User: The target is ClpC, the ATP-binding subunit of the ATP-dependent Clp protease from Actinomycetes.

Target sequence: MFERFTDGAQAVVRGAQVEAHDRGASSVRSEHLLAAVLTVPDTLAQATLTGLEVDLPALLRAVRALPDDADPPARPSADDAQALAALGIDLAEVRRRIEESFGPGALERTRAAQGRRAGRRRPRWDSSAKKVLELSLREALHLRHHGIGTEHVLLGLLHPGTGAAQQVLAGAGVRLDTARLLVAELVRGRAAG

Starting minibinder: SKHLTKKEKEKEKEKQKIIDKRVKAAFKILSRSLDSDDENEGKLLWKLYDDSFEKIKKLLKED

Structure prediction before any mutation:
């Protein structure tokens, strides 16, 4: 279990991939994350939206009514291996941690031993959806929360400029500042309870 | 507060720059994990992301 993302947040990430795949989308985008937030059951993100008096079925219908390319088109990119190489110091730490977990040479073996599948890979994540997940991390840090939950994914979706999901949420009357306050209250209430 | 000294303002600005850099680095690890077709690579990258998040949290506690 990856402790920093809660089970619910991990389900939202997987659900966004499923949503994009089922719709035939070329990439995983912010609307797929929002759809997953609304369909993974029993989450603090849904509790937050319910506490803001949002009609969740109507919101889900609105986000699913968006065209497949409502966000900026996904930029096809080379494997993110080049991004890790660009992180010099972090790459050395990445290699060390990989070798501690899986033995010397594991980074090379993992990619080479499995090979790339011939044909289609699952949709890559669009930059806007990746930005939502980065902002989820920043929101959890800002609130001093222990992990990154569905409530933080929701806060990430609410940042201006993150894509079509933010526009749908704004149209439903959801504001980032109000949602952030309620997330803090709900997390505090659960700690008491 | 409104009465931070010039030195205290510079220290906070530098700390936020370090935090931002570490968040961006942690996110690059997460981004690669999200696009990985290899389950073992994904798990390992996620674990390294987790360690990076803990380092960032420690920086926040020092403030």
């Amino acid at each position: 279990m990856f402790e920093r993302f809660t089970d619910g947040a991990q389900a939202v990430v997987r659900g966004a991939q499923v949503e994009a795949h089922d719709r035939g989308a070329s990439s995983v985008r912010s609307e797929h994350l929002l759809a997953a937030v609304l369909t993974v059951p029993d989450t603090l993100a849904q509790a937050t939206l319910t506490g803001l008096e949002v009609d969740l079925p109507a919101l889900l219908r609105a986000v699913r009514a968006l065209p497949d390319d409502a966000d900026p088109p996904a930029r096809p990119s080379a494997d993110d291996a080049q991004a890790l190489a660009a992180l010099g110091i972090d790459l050395a730490e990445v290699r060390r941690r990989i070798e501690e977990s899986f033995g010397p040479g594991a980074l090379e073996r993992t990619r080479a031993a499995q090979g790339r599948r011939a044909g289609r890979r699952r949709p890559r994540w669009d930059s806007s959806a990746k930005k939502v997940l980065e902002l989820s991390l920043r929101e959890a840090l800002h609130l001093r929360h222990h992990g990154i939950g569905t409530e933080h994914v929701l806060l990430g979706l609410l940042h201006p400029g993150t894509g079509a999901a933010q526009q749908v949420l704004a149209g439903a009357g959801v504001r980032l500042d109000t949602a952030r306050l309620l997330v803090a209250e709900l997390v505090r209430g659960r700690a008491a309870g | 507060s409104k009465h931070l000294t010039k030195k205290e303002k510079e220290k906070e600005k530098e700390k936020q720059k370090i935090i931002d850099k570490r968040v961006k680095a942690a996110f690059k690890i997460l981004s690669r994990s999200l696009d990985s077709d290899d389950e073992n690579e994904g798990k390992l990258l996620w674990k390294l992301y987790d360690d990076s998040f803990e380092k960032i949290k420690k920086l926040l506690k020092e403030d």

How does this design sit on the target?

Reply: It uses two helices. On the first, Asp20 and Asp35 form salt bridges with the target's Arg138 and Lys130, respectively, while Val23, Phe27 and Leu34 lie along the same target helix. On the second, Trp46, Tyr49, Phe53 and Leu60 cover a stretch running from the target's N-terminal loop to its Leu137 and Leu141. Every structure and outcome here comes from computation, with no measurement behind it.

User: What happens with R32K/L44V?

Reply: Binder Arg32, on the first helix, has no lasting contact, while Leu44, on the second, rests against target Ile98. The candidate ranks about level with the start, which remains the running best. Neither new residue holds a contact, and the salt bridge from binder Asp37 to target Arg121 disappears, suggesting that neither it nor the Ile98 contact contributes much.

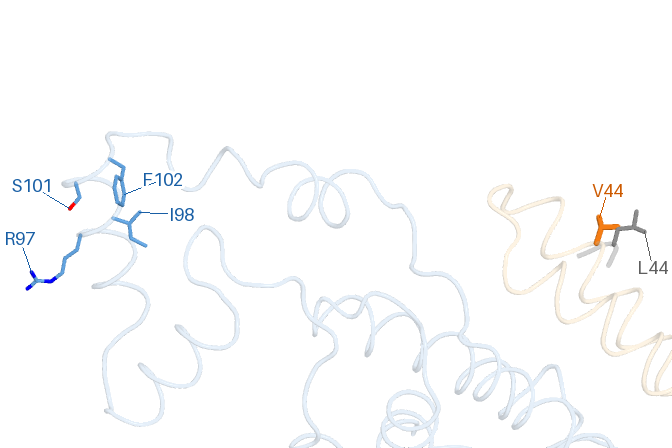
L44V is shown near target Arg97, Ile98, Ser101 and Phe102, with the old side chain gray, the new one orange and target residues blue. These views use one predicted model apiece and draw its polar contacts as dashes; the description keeps to bonds found in a majority of the models.

User: How about L34Y?

Reply: Binder Leu34, near the end of the first helix, nestles against target Trp125 and Leu133, and its backbone hydrogen-bonds to target Arg122. Predicted binding is weaker with tyrosine. The binder cannot be placed reliably, so its new contacts are unknown, but a large ring with a polar tip may fit this hydrophobic spot poorly.

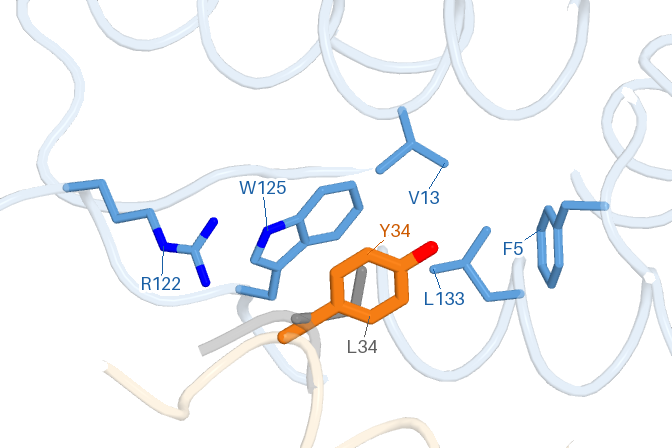
L34Y is shown with target Phe5, Val13, Arg122, Trp125 and Leu133.

User: And L34Q, at the same position?

Reply: This replaces the same leucine beside target Trp125 and Leu133, and it also comes out behind the start in the prediction. Again the placement is uncertain. Glutamine is closer to leucine in size, so the likely cost is putting a polar amide against nonpolar surface.

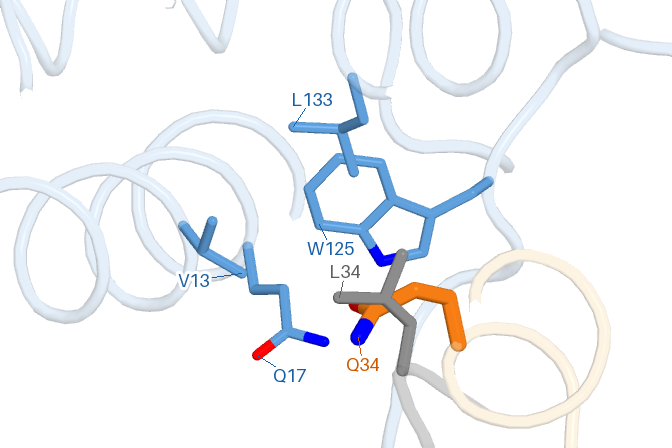
L34Q is shown with target Val13, Gln17, Trp125 and Leu133.

User: What does F27H do?

Reply: Binder Phe27, on the first helix, lies against target Lys130 and Glu134. The modelled interaction gets much stronger, and this candidate becomes the running best. Histidine touches the same residues, while binder Asp50 now reaches target Glu3 and binder Phe53 reaches target His146 and Gly147. A smaller, polar ring plausibly suits these charged neighbors better than a phenyl ring, and it may let the second helix settle more closely.

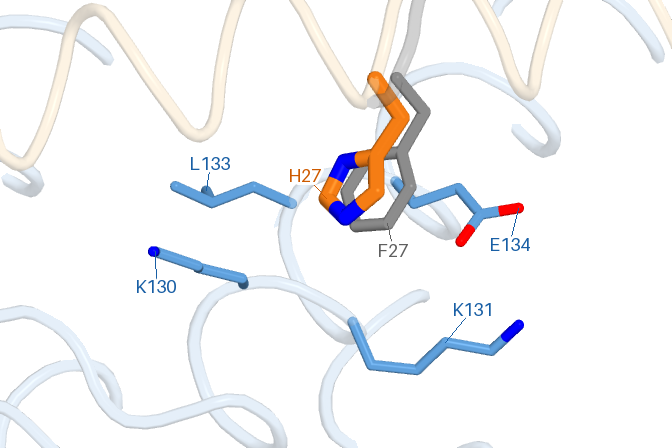
F27H is shown with target Lys130, Lys131, Leu133 and Glu134.

User: With His27 in place, what about L60K?

Reply: Binder Leu60, late in the second helix, touches target Leu141 and Arg144. The candidate ranks lower than the running best. Lysine keeps only the Leu141 contact, and elsewhere binder Tyr49 leaves target Leu137 and binder Phe53 leaves target His146. A positive charge is probably unwelcome so near the target's arginine.

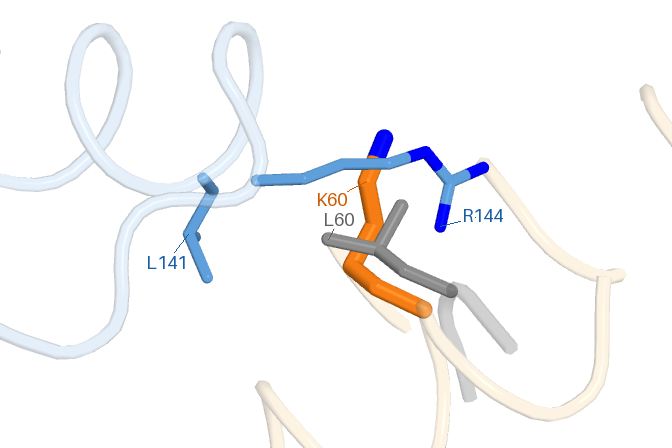
L60K is shown beside target Leu141 and Arg144.

User: How does E54Y fare?

Reply: Binder Glu54, on the second helix, lies along target Arg4 and forms a salt bridge with it. Predicted affinity is lower after the mutation. Tyrosine still touches that arginine but cannot pair with its charge, and the binder shifts, bringing its Trp46 against target Val13. Losing the charge pair is a likely cause, though the shift may contribute.

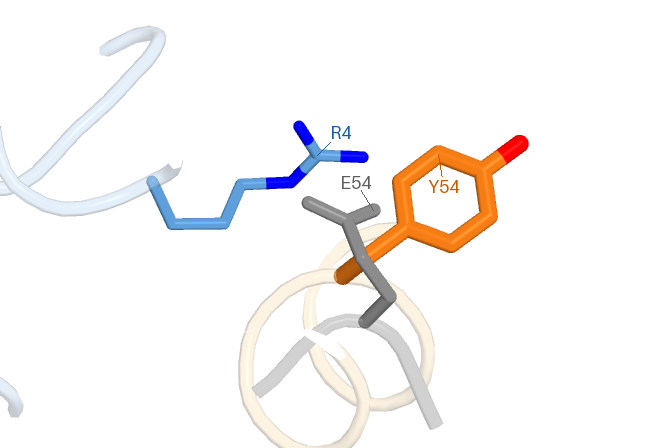
E54Y is shown beside target Arg4.

User: What about S52Y?

Reply: Binder Ser52, also on the second helix, makes no consistent contact. Predicted binding is essentially unchanged, so serine stays. The tyrosine only grazes target Leu87 and Ile89, apparently burying too little of its ring to matter.

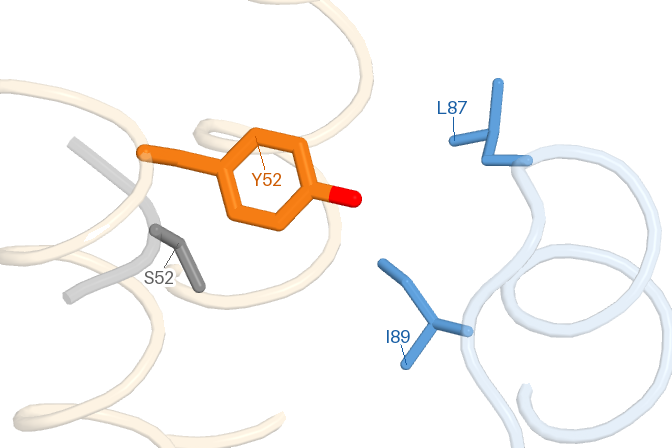
S52Y is shown near target Leu87 and Ile89.

User: And A26I?

Reply: Binder Ala26, on the first helix, just brushes target Leu137. With isoleucine, the modelled interaction gets weaker. The larger side chain meets Leu137 more fully, but the binder moves, its Phe53 losing target His146 and Gly147 and its Leu60 losing target Arg144. Extra bulk here seems to gain a local contact at the second helix's expense.

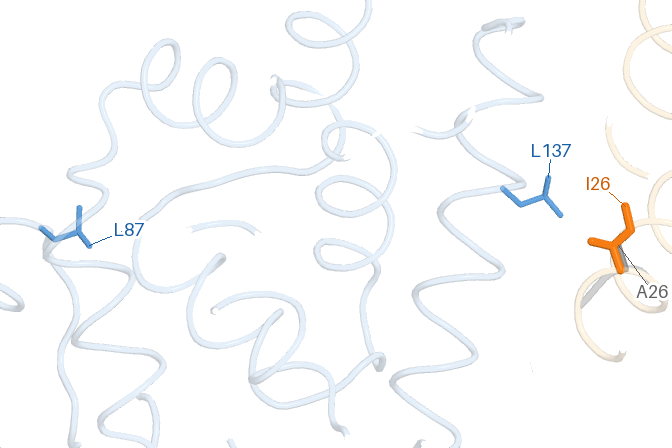
A26I is shown with target Leu87 and Leu137.

User: What comes of S31D/W46F?

Reply: Binder Ser31, on the first helix, hydrogen-bonds to target Lys130, and binder Trp46, on the second, lies against target Met1, Phe2 and Phe5. This candidate comes out far behind in the prediction, with no dependable arrangement from which to read contacts. Aspartate might fit poorly despite the nearby lysine, or the smaller ring might cover too little hydrophobic surface, but the two effects cannot be separated.

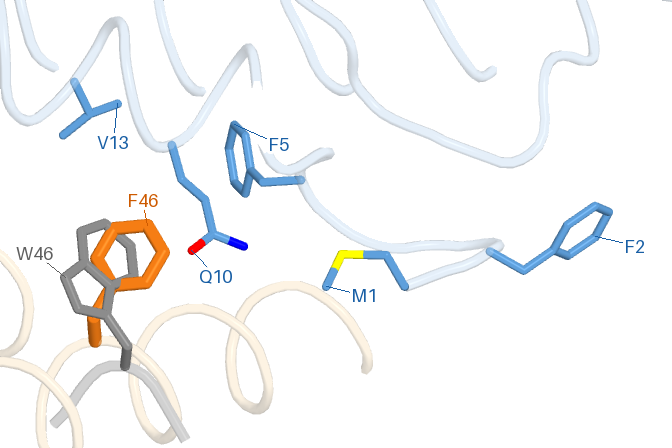
W46F is shown with target Met1, Phe2, Phe5, Gln10 and Val13.

User: What does L34A do?

Reply: In the running best, binder Leu34 still sits against target Trp125 and Leu133. Predicted binding is much weaker with alanine, and no trustworthy placement emerges. A methyl group probably leaves the patch unfilled. Together with the tyrosine and glutamine candidates, this suggests a need for both leucine's size and its nonpolar character.

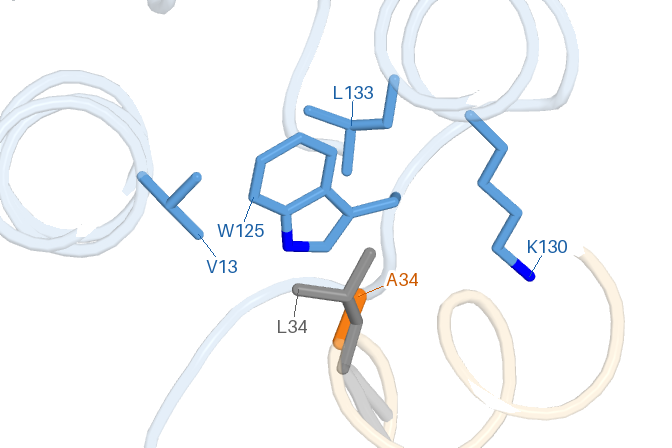
L34A is shown with target Val13, Trp125, Lys130 and Leu133.

User: How about L60R?

Reply: This replaces the binder leucine that touches target Leu141 and Arg144, and predicted affinity is lower. The new arginine keeps the Leu141 contact but puts its charge close to Arg144, while binder Asp50 loses touch with target Glu3. As with lysine, repulsion between positive charges is a reasonable explanation.

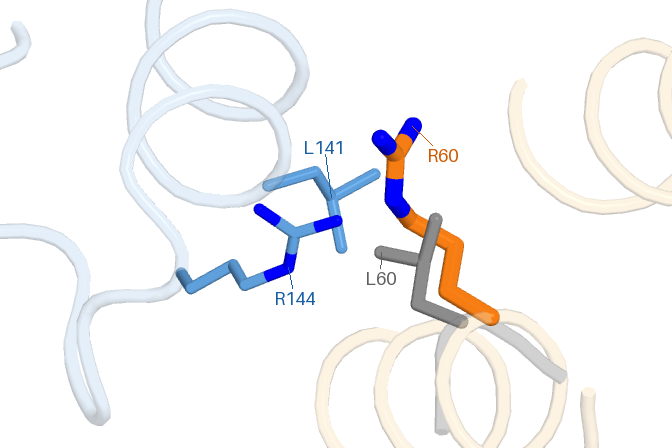
L60R is shown beside target Leu141 and Arg144.

User: What happens with R22K/E41L?

Reply: Neither binder Arg22, on the first helix, nor Glu41, on the second, has a regular partner on the target. The pair ranks lower than the running best. Lys22 skims target Ala86 and Leu41 meets target Ile98, but binder Asp50 loses its contact with target Glu3 and its hydrogen bond to the backbone of target Arg4. That loss may outweigh the new hydrophobic contact, though neither mutation can be blamed alone.

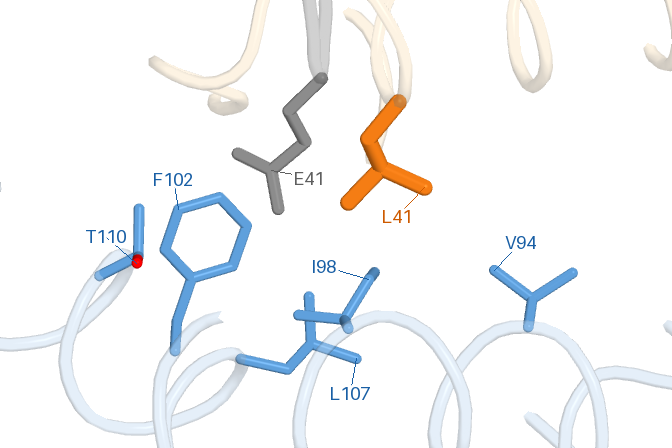
E41L is shown with target Val94, Ile98, Phe102, Leu107 and Thr110.

User: And S31V/W46Y?

Reply: Binder Ser31 has its hydrogen bond to target Lys130, and binder Trp46 covers target Met1, Phe2 and Phe5. The modelled interaction gets far weaker. Valine touches Lys130 without the hydrogen bond, while tyrosine gives up Phe5 and hydrogen-bonds to the target's N-terminal backbone. Binder Leu30 and Leu34 also lose target Leu133, and binder Tyr49 loses target Leu137. The new polar contacts apparently fail to make up for disturbed hydrophobic packing, but each mutation's share is unknown.

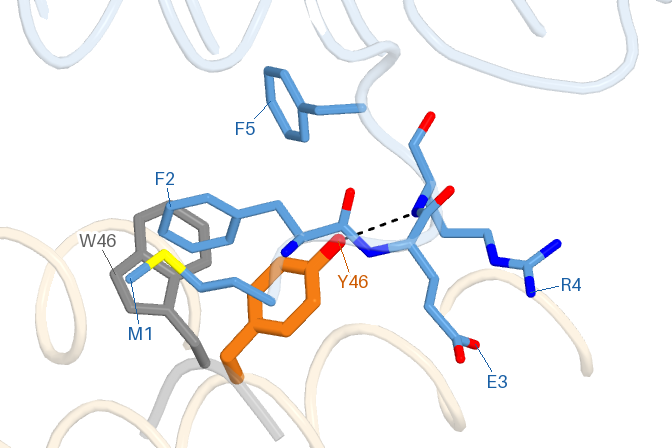
W46Y is shown with target Met1, Phe2, Glu3, Arg4 and Phe5.

User: How does K57F fare?

Reply: Binder Lys57, on the second helix, hydrogen-bonds to the backbone of target His146 and sits near the positive charge of target Arg4. Predicted binding is stronger, so K57F joins F27H in the running best. The ring lies against target Arg144, His145 and His146, and binder Glu54 gains a hydrogen bond to His146, although binder Ser31 loses its own to target Lys130. The benefit probably comes from removing a repulsion while covering more of the target's loop.

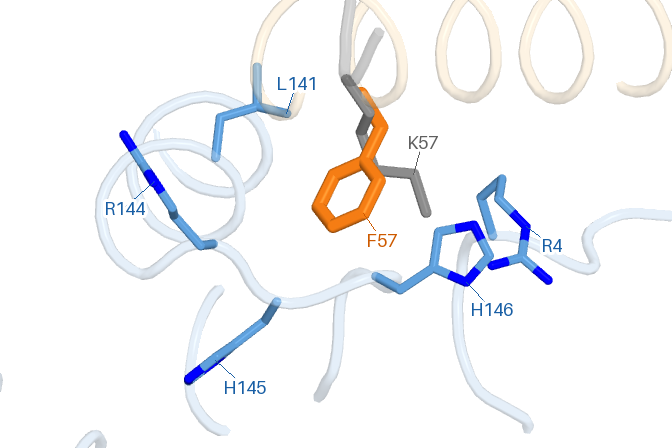
K57F is shown with target Arg4, Leu141, Arg144, His145 and His146.

User: On that design, what does F53V/L60N do?

Reply: Binder Phe53 spans target Arg4, Leu137, Leu141 and the loop from His146 to Ile148, while binder Leu60 touches target Leu141 and Arg144. The candidate comes out ahead in the prediction, and both mutations carry forward. Valine keeps only Arg4 and Leu137, and asparagine touches Leu141 and hydrogen-bonds to its backbone. Binder Phe57 now reaches target Arg4 and Leu137, and binder Ser31 regains its hydrogen bond, though some contacts go, including binder Tyr49 with target Ile148. Valine may make room for Phe57 while asparagine adds an uncharged polar anchor, but neither can take the credit alone.

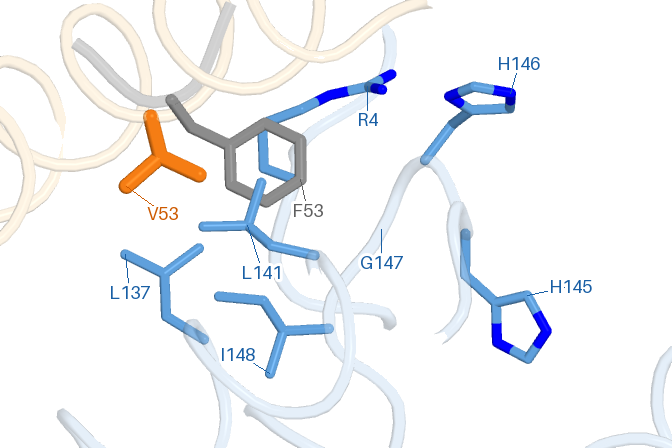
F53V is shown with target Arg4, Leu137, Leu141 and His145 through Ile148.

User: What about G42E?

Reply: Binder Gly42, early in the second helix, has no persistent contact. Predicted affinity stays about the same, and the running best keeps glycine. Glutamate finds no stable partner either, and the small contact changes elsewhere appear to have little net effect.

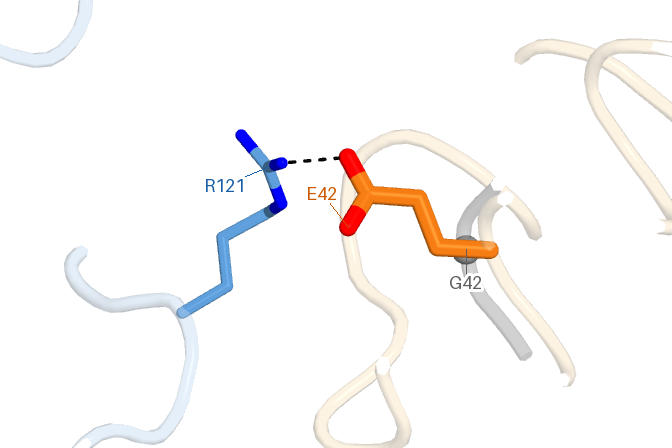
G42E is shown near target Arg121.

User: And S33A?

Reply: Binder Ser33, on the first helix, does not regularly touch the target. The candidate ranks alongside the running best and is not carried forward. Alanine likewise stays clear of the target. Some contacts change elsewhere, with binder Leu34 regaining target Leu133, but they evidently make little difference overall.

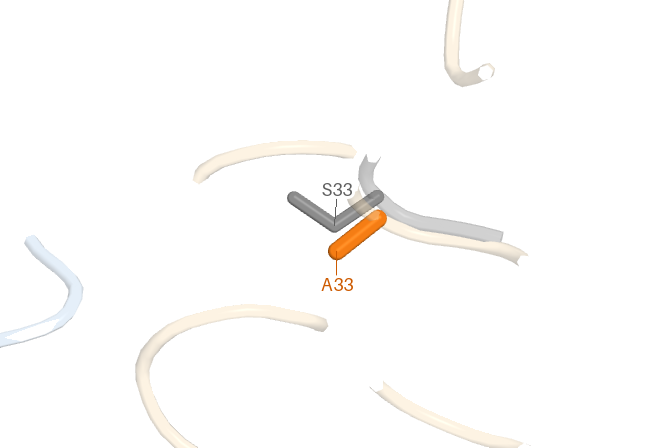
S33A is shown with no target residue close enough to be drawn.

User: Which design is best overall?

Reply: The one carrying F27H/F53V/K57F/L60N. It ranks far higher than the start, and its interface is predicted with confidence.

Final sequence: SKHLTKKEKEKEKEKQKIIDKRVKAAHKILSRSLDSDDENEGKLLWKLYDDSVEKIFKLNKED

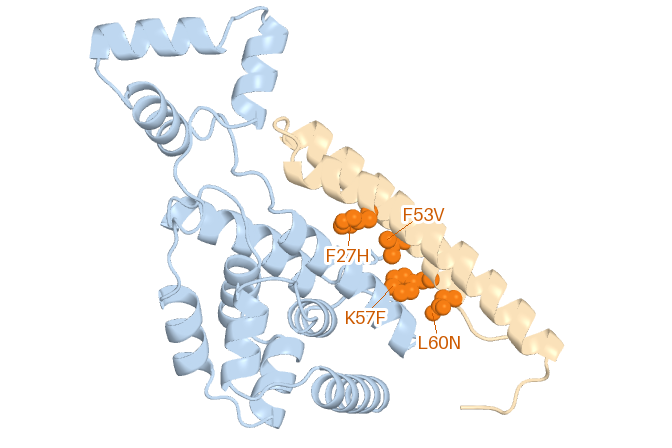
The whole final complex is shown with the target pale blue, the binder pale orange and the side chains that differ from the start as orange spheres.

User: So what does this target want from a binder?

Reply: On the binder's first helix, the predictions favor histidine over phenylalanine at position 27, between target Lys130 and Glu134, along with leucine at 34 against target Trp125 and a small residue at 26. Binder Val23 and Leu30 supply hydrophobic contact, and Asp20 and Asp35 pair with the target's positive charges, although no candidate varies those four.

On the second helix, they favor phenylalanine at 57, against target Leu137, Leu141 and the loop from His145 to Ile148, with a compact valine at 53 and a neutral asparagine at 60 supported as a pair. Glutamate is preferred to tyrosine at 54, beside target Arg4. Binder Ser31 and Trp46 are best kept, though the evidence comes only from changing them together.

The predictions argue against positive charge at binder positions 57 and 60, extra bulk at 26, and a tiny, polar or aromatic replacement at 34. The mutations at 32, 33, 42, 44 and 52 leave predicted binding about where it is.